A phenylalanine on one of the target's helices was the most distinctive feature of the site, lying among other nonpolar residues and near loops rich in acidic side chains. The target was an RES domain-containing protein from Betaproteobacteria, or possibly one domain of it, and the binder was a 71-residue helical miniprotein.

Target sequence: MRSWRIAIEDAALDRSCEGARKSGGHWHQEGCAALYAATTVELAVLETFVHTEGDDPSLVLVAIDLPDDPGLGVDMPAHCLPNGWDDLEDAGSAASFGTNFLKDCKHLYMRVPSVIVREGVNLVINPEHPAYEQVKFSILRSFSFDPRMFDRPSR

Starting binder sequence: SKADRVLRILLKAIVVYAALVRGGNDEDDDELYDELMREFNDAIDDGSISESDRRILRMVRDKIIKARRKS

This is the structural model for those sequences.
Amino acid sequence: MRSWRIAIEDAALDRSCEGARKSGGHWHQEGCAALYAATTVELAVLETFVHTEGDDPSLVLVAIDLPDDPGLGVDMPAHCLPNGWDDLEDAGSAASFGTNFLKDCKHLYMRVPSVIVREGVNLVINPEHPAYEQVKFSILRSFSFDPRMFDRPSR
Amino acid sequence: SKADRVLRILLKAIVVYAALVRGGNDEDDDELYDELMREFNDAIDDGSISESDRRILRMVRDKIIKARRKS
């Protein structure tokens, strides 16, 4: 299964997830390594757009290829998630939930709703799971925001 | 649907942002920017969207305004 990230070129192939461990994130607490990916390129672009502050980063499109074994993943639809999972200003409940997932280490990844587009699906991938060695990173191309990436709005 | 409305606004915002970052300043870009700002404000004021979606729309609107000031 192929998933997608947009990343700064200098760190794009870093499998250690040490940046995520130091900073924490929406689905994990500081001290826990996690890898985030989107299930579509469009969602990865949107996630990057919403969360970046800069206007001239050296970005690349990264493919994250996961093993096709369905037993490695678990679905976490909204009704399985704690209250406040979609709170962008207070990720405490989502981060605790995701940290428990990562520490249990039963699955390589979980499928979670996007906080930005609830019908969209993101992956939270566990770098400490034994099957992580089967996950492959590939830089496909440089990435920049371009008005022609999507259908132009009607004039 | 309401989710479709928010997504369409965000996708249009990416197009406008990309034009602003590359220095687009023609009349068509100004019209697209003004339309986008109206859509943001209308959606943000709509009592039926979720508070999480409202925060996302505000964050992205502010990003577009900041990019316009730089262009």
């Amino acid at each position: 299964m192929r998933s997608w990230r947009i990343a700064i070129e200098d760190a794009a192939l870093d499998r250690s997830c040490e940046g995520a461990r130091k900073s924490g994130g929406h689905w994990h607490q500081e001290g826990c390594a996690a890898l985030y990916a989107a299930t579509t390129v469009e969602l990865a672009v949107l996630e990057t757009f919403v969360h970046t502050e800069g206007d001239d980063p050296s970005l690349v499109l990264v493919a994250i290829d996961l093993p096709d074994d369905p037993g490695l993943g678990v679905d976490m639809p909204a009704h399985c998630l704690p209250n406040g999972w979609d709170d962008l200003e207070d990720a405490g409940s989502a981060a605790s939930f995701g940290t428990n997932f990562l520490k249990d280490c039963k699955h390589l990844y979980m499928r979670v709703p996007s906080v930005i587009v609830r019908e969209g699906v993101n992956l939270v991938i566990n770098p400490e799971h034994p099957a992580y060695e089967q996950v492959k990173f590939s830089i496909l191309r440089s990435f920049s925001f371009d008005p022609r990436m999507f259908d132009r709005p009607s004039r | 649907s309401k989710a479709d409305r928010v997504l369409r606004i965000l996708l249009k915002a990416i197009v406008v942002y990309a034009a602003l970052v590359r220095g687009g300043n023609d009349e068509d870009d100004d019209e697209l920017y003004d339309e986008l700002m109206r859509e943001f404000n209308d959606a943000i004021d709509d009592g039926s969207i979720s508070e999480s979606d409202r925060r996302i729309l505000r964050m992205v609107r502010d990003k577009i305004i900041k990019a316009r000031r730089k262009s």

All structures and outcomes described here came from computational prediction, and none was measured in a laboratory.

That phenylalanine, the target's Phe49, was initially touched by Ala13, Ile14 and Tyr17 from the binder's first helix and by Val60 and Lys63 from its third. The first helix also covered the target's Leu46, Phe145, Pro147 and Phe150, while the third reached the loop from Asp86 to Glu89. Every mutation was made in the binder, and each mutant was compared with the template, meaning the best design up to that point.

## Mutant 1: R22H+S52T

The R22H+S52T mutant was predicted to bind better than the starting design and became the template. Binder His22 kept the arginine's contact with target Pro147 and added a hydrogen bond to the backbone of Phe145. On the third helix, Thr52 still bonded to the target's Asp86 backbone, but exchanged a hydrogen bond to Arg118 for contact with Leu88, plausibly through its extra methyl group. Either mutation could have supplied the gain.

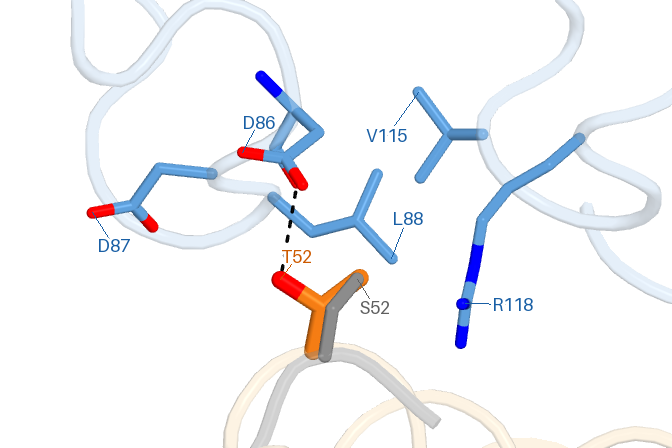
S52T beside target Asp86, Leu88 and Arg118, with the old side chain in gray, the new one in orange and target residues in blue. In every panel, a dashed line is a polar contact in that particular model; the text counts only contacts that most of the models share.

## Mutant 2: V15Y+A19L

With V15Y+A19L, computed binding went up, and both mutations were carried forward. Binder Val15 had reached target Phe150 and Pro153, whereas the tyrosine also covered Pro147, Asp151 and Arg152 and formed a hydrogen bond to that arginine. Leu19 rested against Pro147, which the alanine had only grazed. Together, the larger side chains probably buried more of this nonpolar surface.

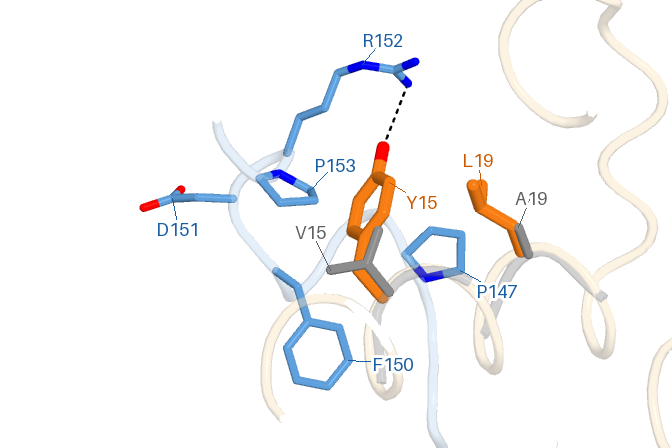
V15Y+A19L with target Pro147, Phe150, Arg152 and Pro153.

## Mutant 3: I14M

I14M improved predicted binding and was retained. Binder Met14 touched the same target residues as the isoleucine, namely Leu46, Phe49 and Phe150, so the contacts alone did not explain the gain. A flexible, unbranched chain may have fitted between the rings more easily, and methionine also suits a helix.

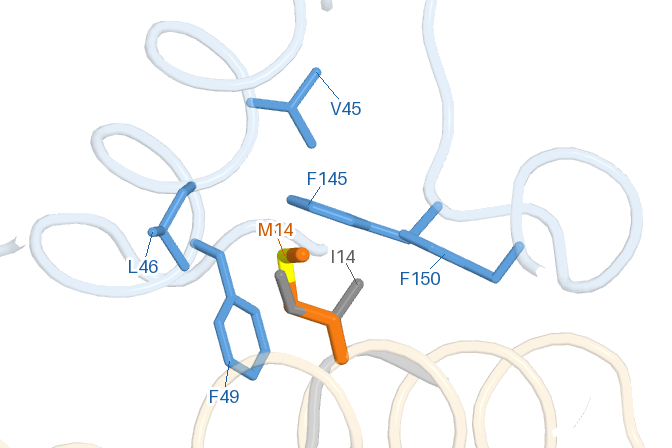
I14M among target Leu46, Phe49, Phe145 and Phe150.

## Mutant 4: A18E

A18E made the modelled interaction much weaker and was discarded. Binder Ala18, on the first helix, had nestled against target Phe145, Asp146, Pro147 and Phe150. The glutamate gained a hydrogen bond to the Phe145 backbone but lost Phe150, and a salt bridge from binder Asp29 to target Arg152 disappeared. The space was probably too tight for a long side chain, with the charge a possible further cost.

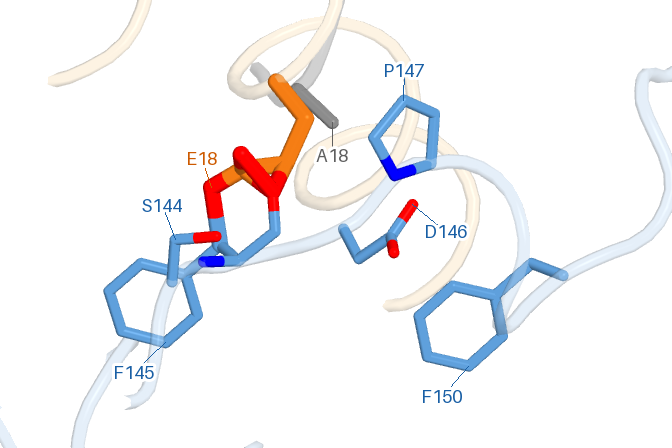
A18E beside target Phe145, Asp146, Pro147 and Phe150.

## Mutant 5: M14E+Y15N

For M14E+Y15N, predicted binding was sharply reduced, and the template stood. Binder Glu14 lost target Leu46 and sat among Phe49, Phe145 and Phe150, where a carboxylate would be poorly solvated. Asn15 only brushed the surface the tyrosine had covered and lacked its hydrogen bond to target Arg152. Buried charge and lost packing were both plausible causes.

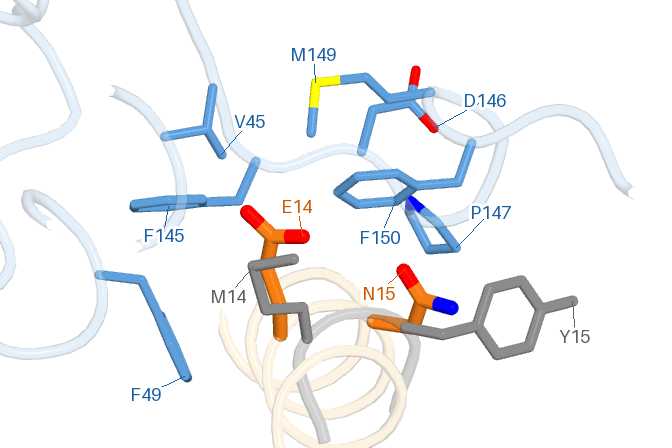
M14E+Y15N with target Phe49, Phe145, Pro147 and Phe150.

## Mutant 6: A18V

The A18V mutant was predicted to bind far worse and was set aside. Binder Val18 still touched target Phe145, Asp146 and Pro147, but not Phe150. Nearby, binder Tyr17 lost target Phe145 and binder Leu19 lost Pro147, and new polar contacts elsewhere did not compensate. Since valine is uncharged, the result suggested that even modest bulk here disturbed the seating of the helix.

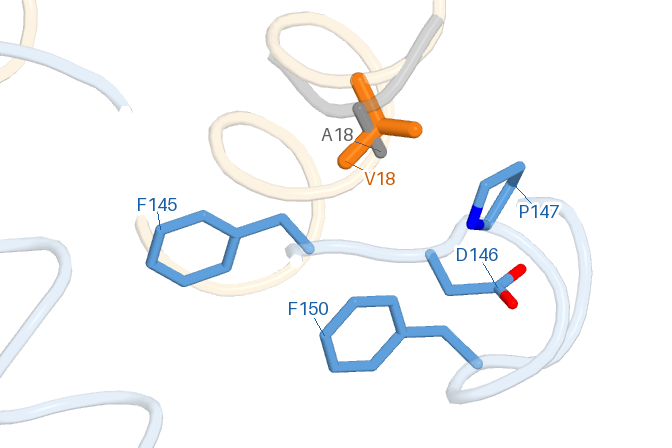
A18V against target Phe145, Asp146, Pro147 and Phe150.

## Mutant 7: D28E

D28E left predicted binding essentially unchanged and was not kept. On the binder's second helix, Asp28 had made glancing contact with target Arg152, and the glutamate made equally slight contact with Arg155. Lengthening this peripheral acid produced no steady salt bridge.

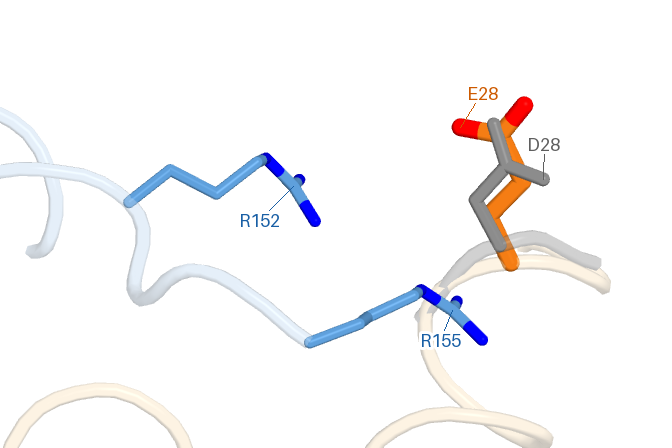
D28E near target Arg152 and Arg155.

## Mutant 8: E31V+I64V

Computed binding went down with E31V+I64V, so neither mutation was adopted. Binder Glu31 had formed a salt bridge with target Arg155, while the valine had no lasting partner, and the bridge from binder Asp29 to target Arg152 was lost too. On the third helix, shortening Ile64 left only marginal contact with target Phe49. The polar and nonpolar losses could not be weighed separately.

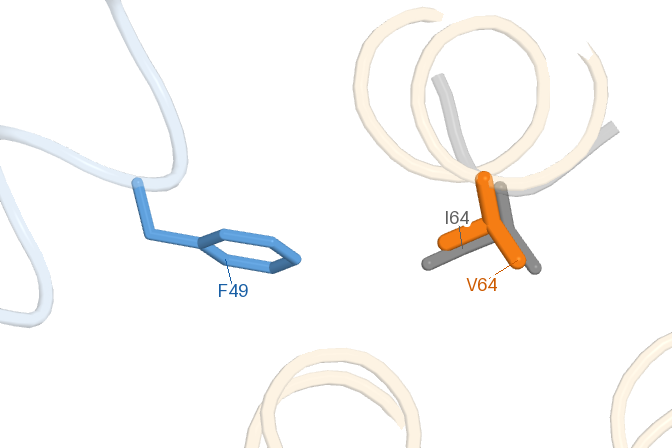
I64V beside target Phe49.

## Mutant 9: R55E+M59I

Combining R55E with M59I weakened the modelled interaction, and the template was kept. Binder Arg55 had formed a salt bridge with target Glu89 in the template, and the glutamate instead brought two negative charges together. Binder Ile59, like the methionine, only skimmed target Val50. Repulsion from the acidic loop was the likelier explanation.

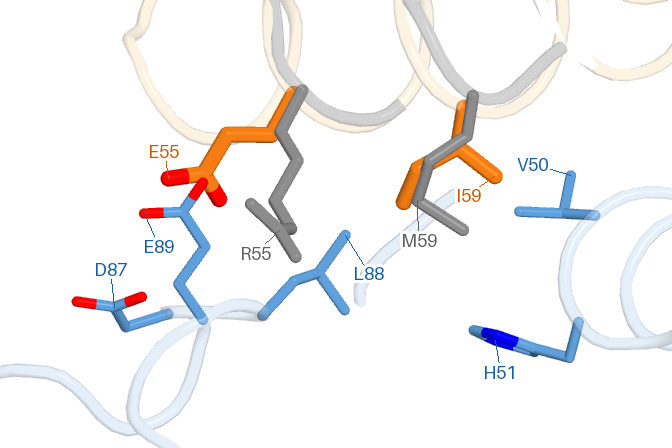
R55E+M59I with target Val50, Asp87, Leu88 and Glu89.

## Mutant 10: L7F+T52R

L7F+T52R greatly reduced predicted binding and was dropped. Binder Phe7 made fuller contact with target Leu46 and Val117 than the leucine had. Binder Arg52 gained a salt bridge with target Asp86 and a hydrogen bond to the Val115 backbone, but gave up Leu88 and approached the positive Arg118. Binder Val60 also lost target Val50. Charge repulsion, or displacement by either bulky residue, may have outweighed the added contacts.

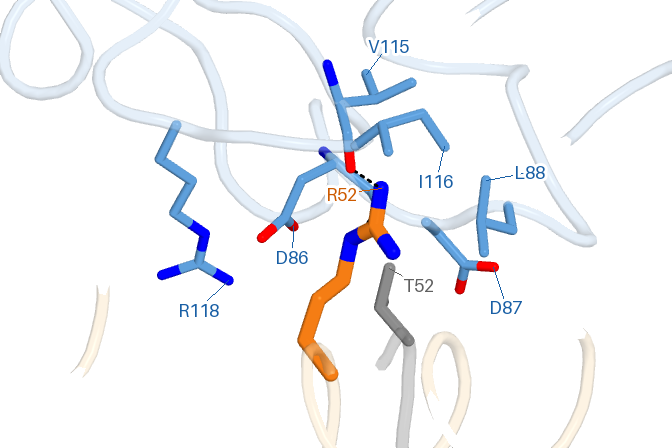
T52R among target Asp86, Leu88, Val115 and Arg118.

## Mutant 11: M14F+Y17N

M14F+Y17N was predicted to bind far worse and was not pursued. The mutant could not be placed reliably on the target, so its contacts were unknown. In the template, binder Met14 had touched target Leu46, Phe49 and Phe150, and binder Tyr17 had lain against Phe49 and Phe145. A rigid ring might have crowded position 14, and asparagine might have left a gap at 17.

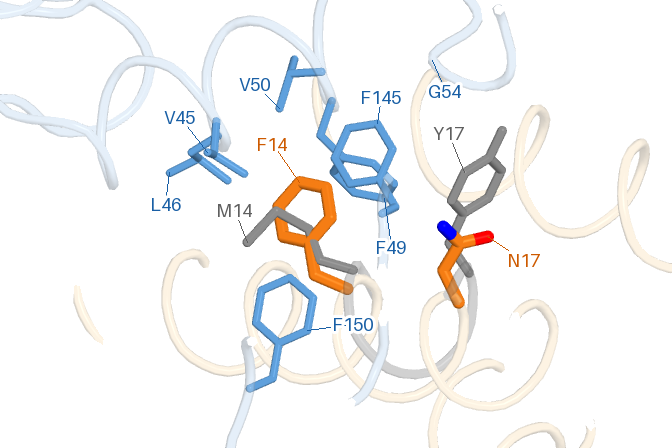
M14F+Y17N, laid onto the template's pose, with target Leu46, Phe49, Phe145 and Phe150.

## Mutant 12: S50T+E51K+R55Q+M59I

With S50T+E51K+R55Q+M59I, the modelled interaction got stronger, and all four mutations entered the template. Binder positions 50 and 51 had lacked steady contacts; now Thr50 grazed target Arg118 and Lys51 formed a salt bridge with Asp87. Binder Gln55 replaced the arginine's salt bridge with hydrogen bonds to target Asp87, Glu89 and the Leu88 backbone. Binder Ile59 settled against target Val50, although Thr52 lost Leu88.

No single mutation could be credited. However, M59I had also been present in mutant 9, so the contrast suggested that the acidic loop preferred positive or neutral polar partners to negative ones.

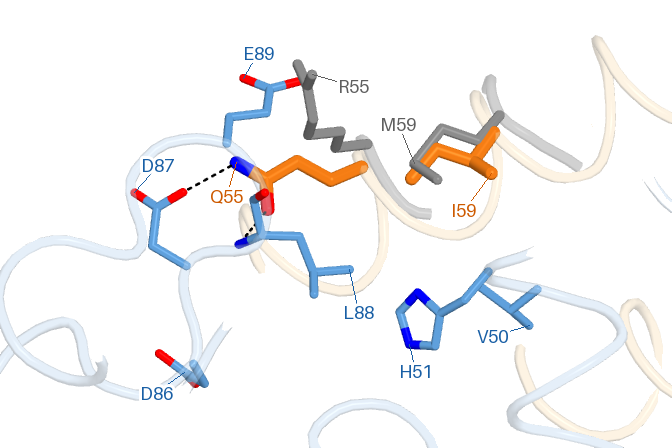
R55Q+M59I with target Val50, Asp87, Leu88 and Glu89.

## Mutant 13: L11F+Y15H

Predicted binding was about the same with L11F+Y15H, which was not carried forward. Binder Leu11 had no steady partner in this template, and the phenylalanine only brushed target Phe150. Binder His15 kept Phe150 but lost Pro147, while binder His22 gained contact with target Phe145. Tyrosine thus appeared replaceable at position 15, though small gains may have masked a loss.

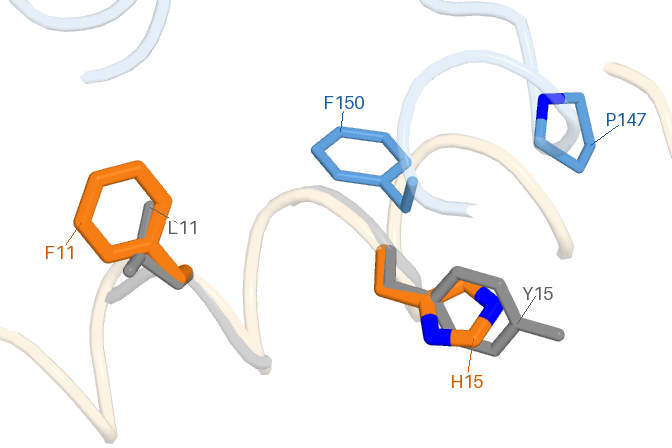
L11F+Y15H near target Pro147 and Phe150.

## Mutant 14: A18E+A43G+S48E+V60A

The mutant carrying A18E+A43G+S48E+V60A was predicted to bind worse and was discarded. Binder Glu18 again bonded to the target's Phe145 backbone, but lost Asp146 and Pro147, and binder Tyr15, Leu19 and His22 each lost an interaction. Binder Ala60 gave up the valine's contact with target Val50 and scarcely reached Phe49. Positions 43 and 48 made no steady target contact before or after. A18E was the leading suspect, given mutant 4, although V60A may have contributed.

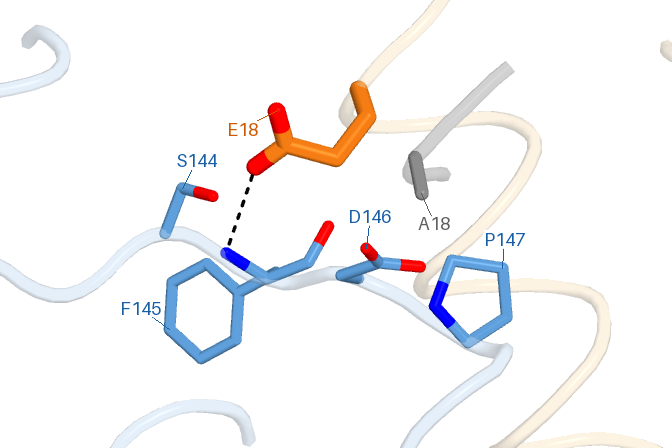
A18E with target Phe145, Asp146 and Pro147.

## Mutant 15: A18Q

A18Q lowered computed binding, and the alanine stayed. Binder Gln18 touched target Phe145 and Pro147 but not Asp146. Binder Tyr17 and His22 both lost their interactions with Phe145, and binder Lys70 lost a salt bridge to target Asp55. Acidic, nonpolar and neutral polar replacements had now all reduced predicted binding, pointing to size as the shared problem.

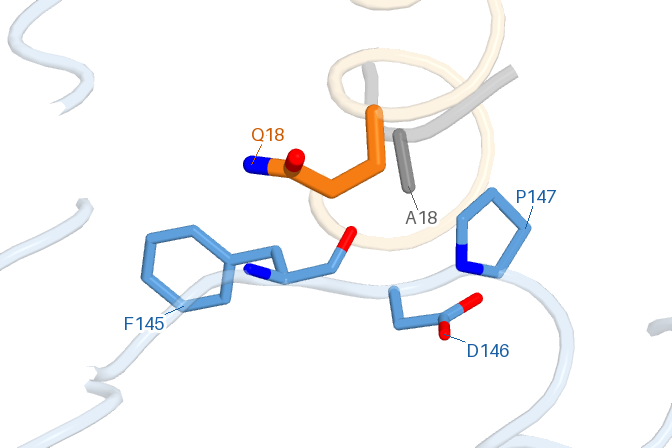
A18Q beside target Phe145, Asp146 and Pro147.

## Mutant 16: V21R+D29T

Predicted binding was improved by V21R+D29T, and this mutant became the template. Binder Val21, on the first helix, had made no steady target contact, whereas the arginine lay against target Asp55 and formed a salt bridge with it. Binder His22 also gained contact with target Asp146. Neither residue at binder position 29 engaged the target in this comparison, making Arg21 the more likely contributor, although it was not tested alone.

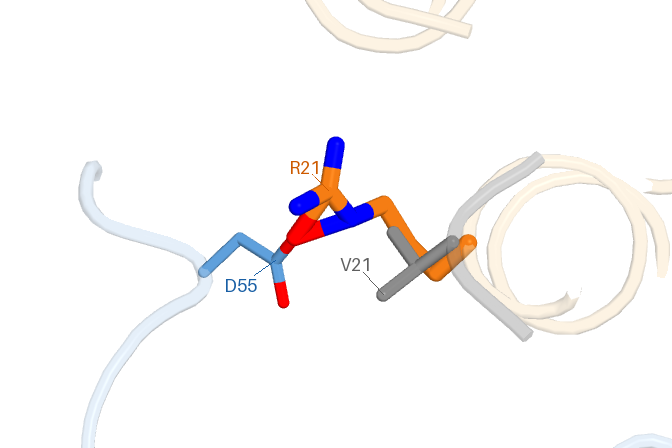
V21R next to target Asp55.

## Mutant 17: M14V+I64F

M14V+I64F caused a steep fall in computed binding and was not adopted. Binder Val14 kept target Phe49 and Phe150 but no longer reached Leu46. Binder Phe64 made fuller contact with Phe49 than the isoleucine had, yet binder Tyr15 lost target Phe150 and Val60 lost target Val50. The valine may have underfilled its space, or the new ring may have shifted the helices.

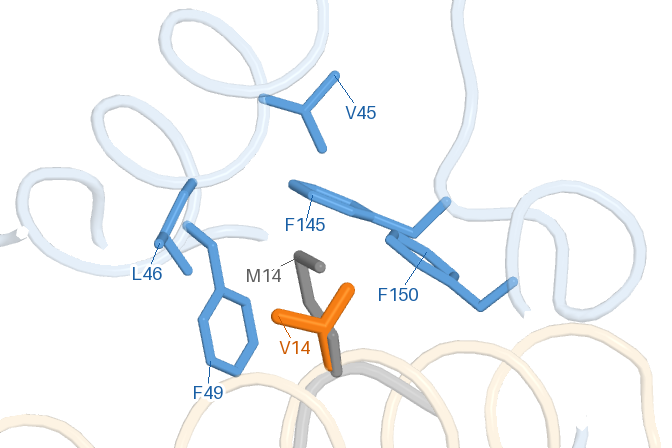
M14V among target Leu46, Phe49, Phe145 and Phe150.

## Mutant 18: M14I+Y17Q+H22K+I59W

The modelled interaction became much weaker with M14I+Y17Q+H22K+I59W, leaving the template in place. Binder Ile14 lost target Leu46, and Gln17 kept Phe49 but lost Phe145. Binder Lys22 lacked the histidine's backbone hydrogen bond and its contacts with target Asp146 and Pro147, and sat near the like-charged Arg148. Binder Trp59 leaned on target Leu88. Reversing I14M probably cost something, given mutant 3, but the remaining effects could not be separated.

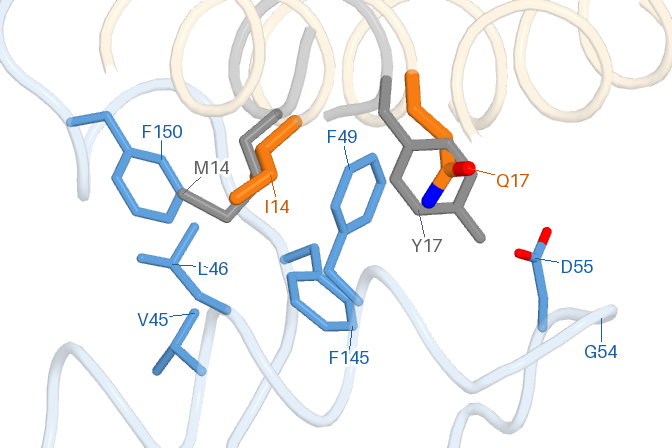
M14I+Y17Q with target Leu46, Phe49, Phe145 and Phe150.

## Mutant 19: Y15R+R21I

Y15R+R21I made little difference to predicted binding and was not retained. Binder Arg15 kept target Phe150 but lost Pro147 and Pro153. Binder Ile21 still touched target Asp55, without a salt bridge, and binder His22 lost target Asp146. The contacts did not explain why these losses were tolerated, but the result cautioned against treating either Tyr15 or the Arg21 salt bridge as essential.

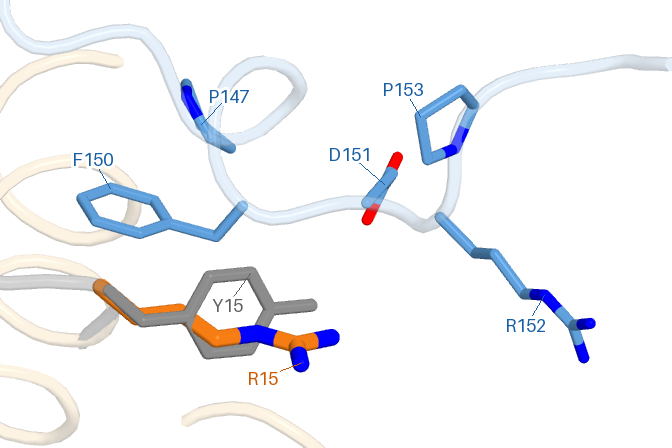
Y15R near target Pro147, Phe150, Arg152 and Pro153.

## The final design and the target's preferences

Mutant 16 was the best design overall. It was predicted to bind far better than the starting design, and its interface was modelled with confidence. It carried I14M+V15Y+A19L+V21R+R22H+D29T+S50T+E51K+S52T+R55Q+M59I.

Final binder sequence: SKADRVLRILLKAMYVYALLRHGGNDEDTDELYDELMREFNDAIDDGSITKTDRQILRIVRDKIIKARRKS

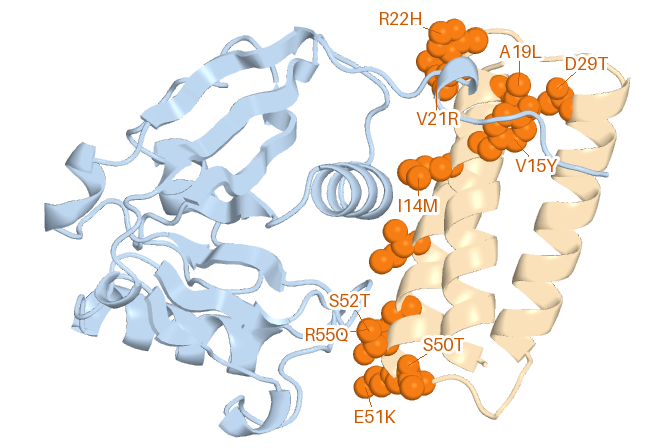
The whole final complex, with the target in pale blue, the binder in pale orange and side chains that differ from the start as orange spheres.

The predictions favored a closely fitted first helix over the target's Leu46, Phe49, Phe145, Pro147 and Phe150. The best-supported binder choices were a flexible, nonpolar methionine at 14 and a small alanine at 18. Aromatic Tyr17, nonpolar Leu19 and hydrogen-bonding His22 completed this face, though none was tested alone. Position 15 accepted several larger side chains that reached target Phe150. On the third helix, binder Ile56 covered target Leu88 and Ile116, Val60 covered Phe49 and Val50, and Lys63 bonded to the target backbone.

Around this core, the predictions favored complementary polar groups on the binder: Lys51 and Gln55 facing the target's acidic loop, a compact Thr52 at the Asp86 backbone, Glu31 near Arg155 and, less certainly, Arg21 beside Asp55. They disfavored every enlargement tried at position 18. From combined mutations, they also argued against burying a charge at 14, replacing Tyr17 with an amide side chain, trimming the residues around target Phe49, and placing like charges beside target Glu89, Arg118 or Arg148.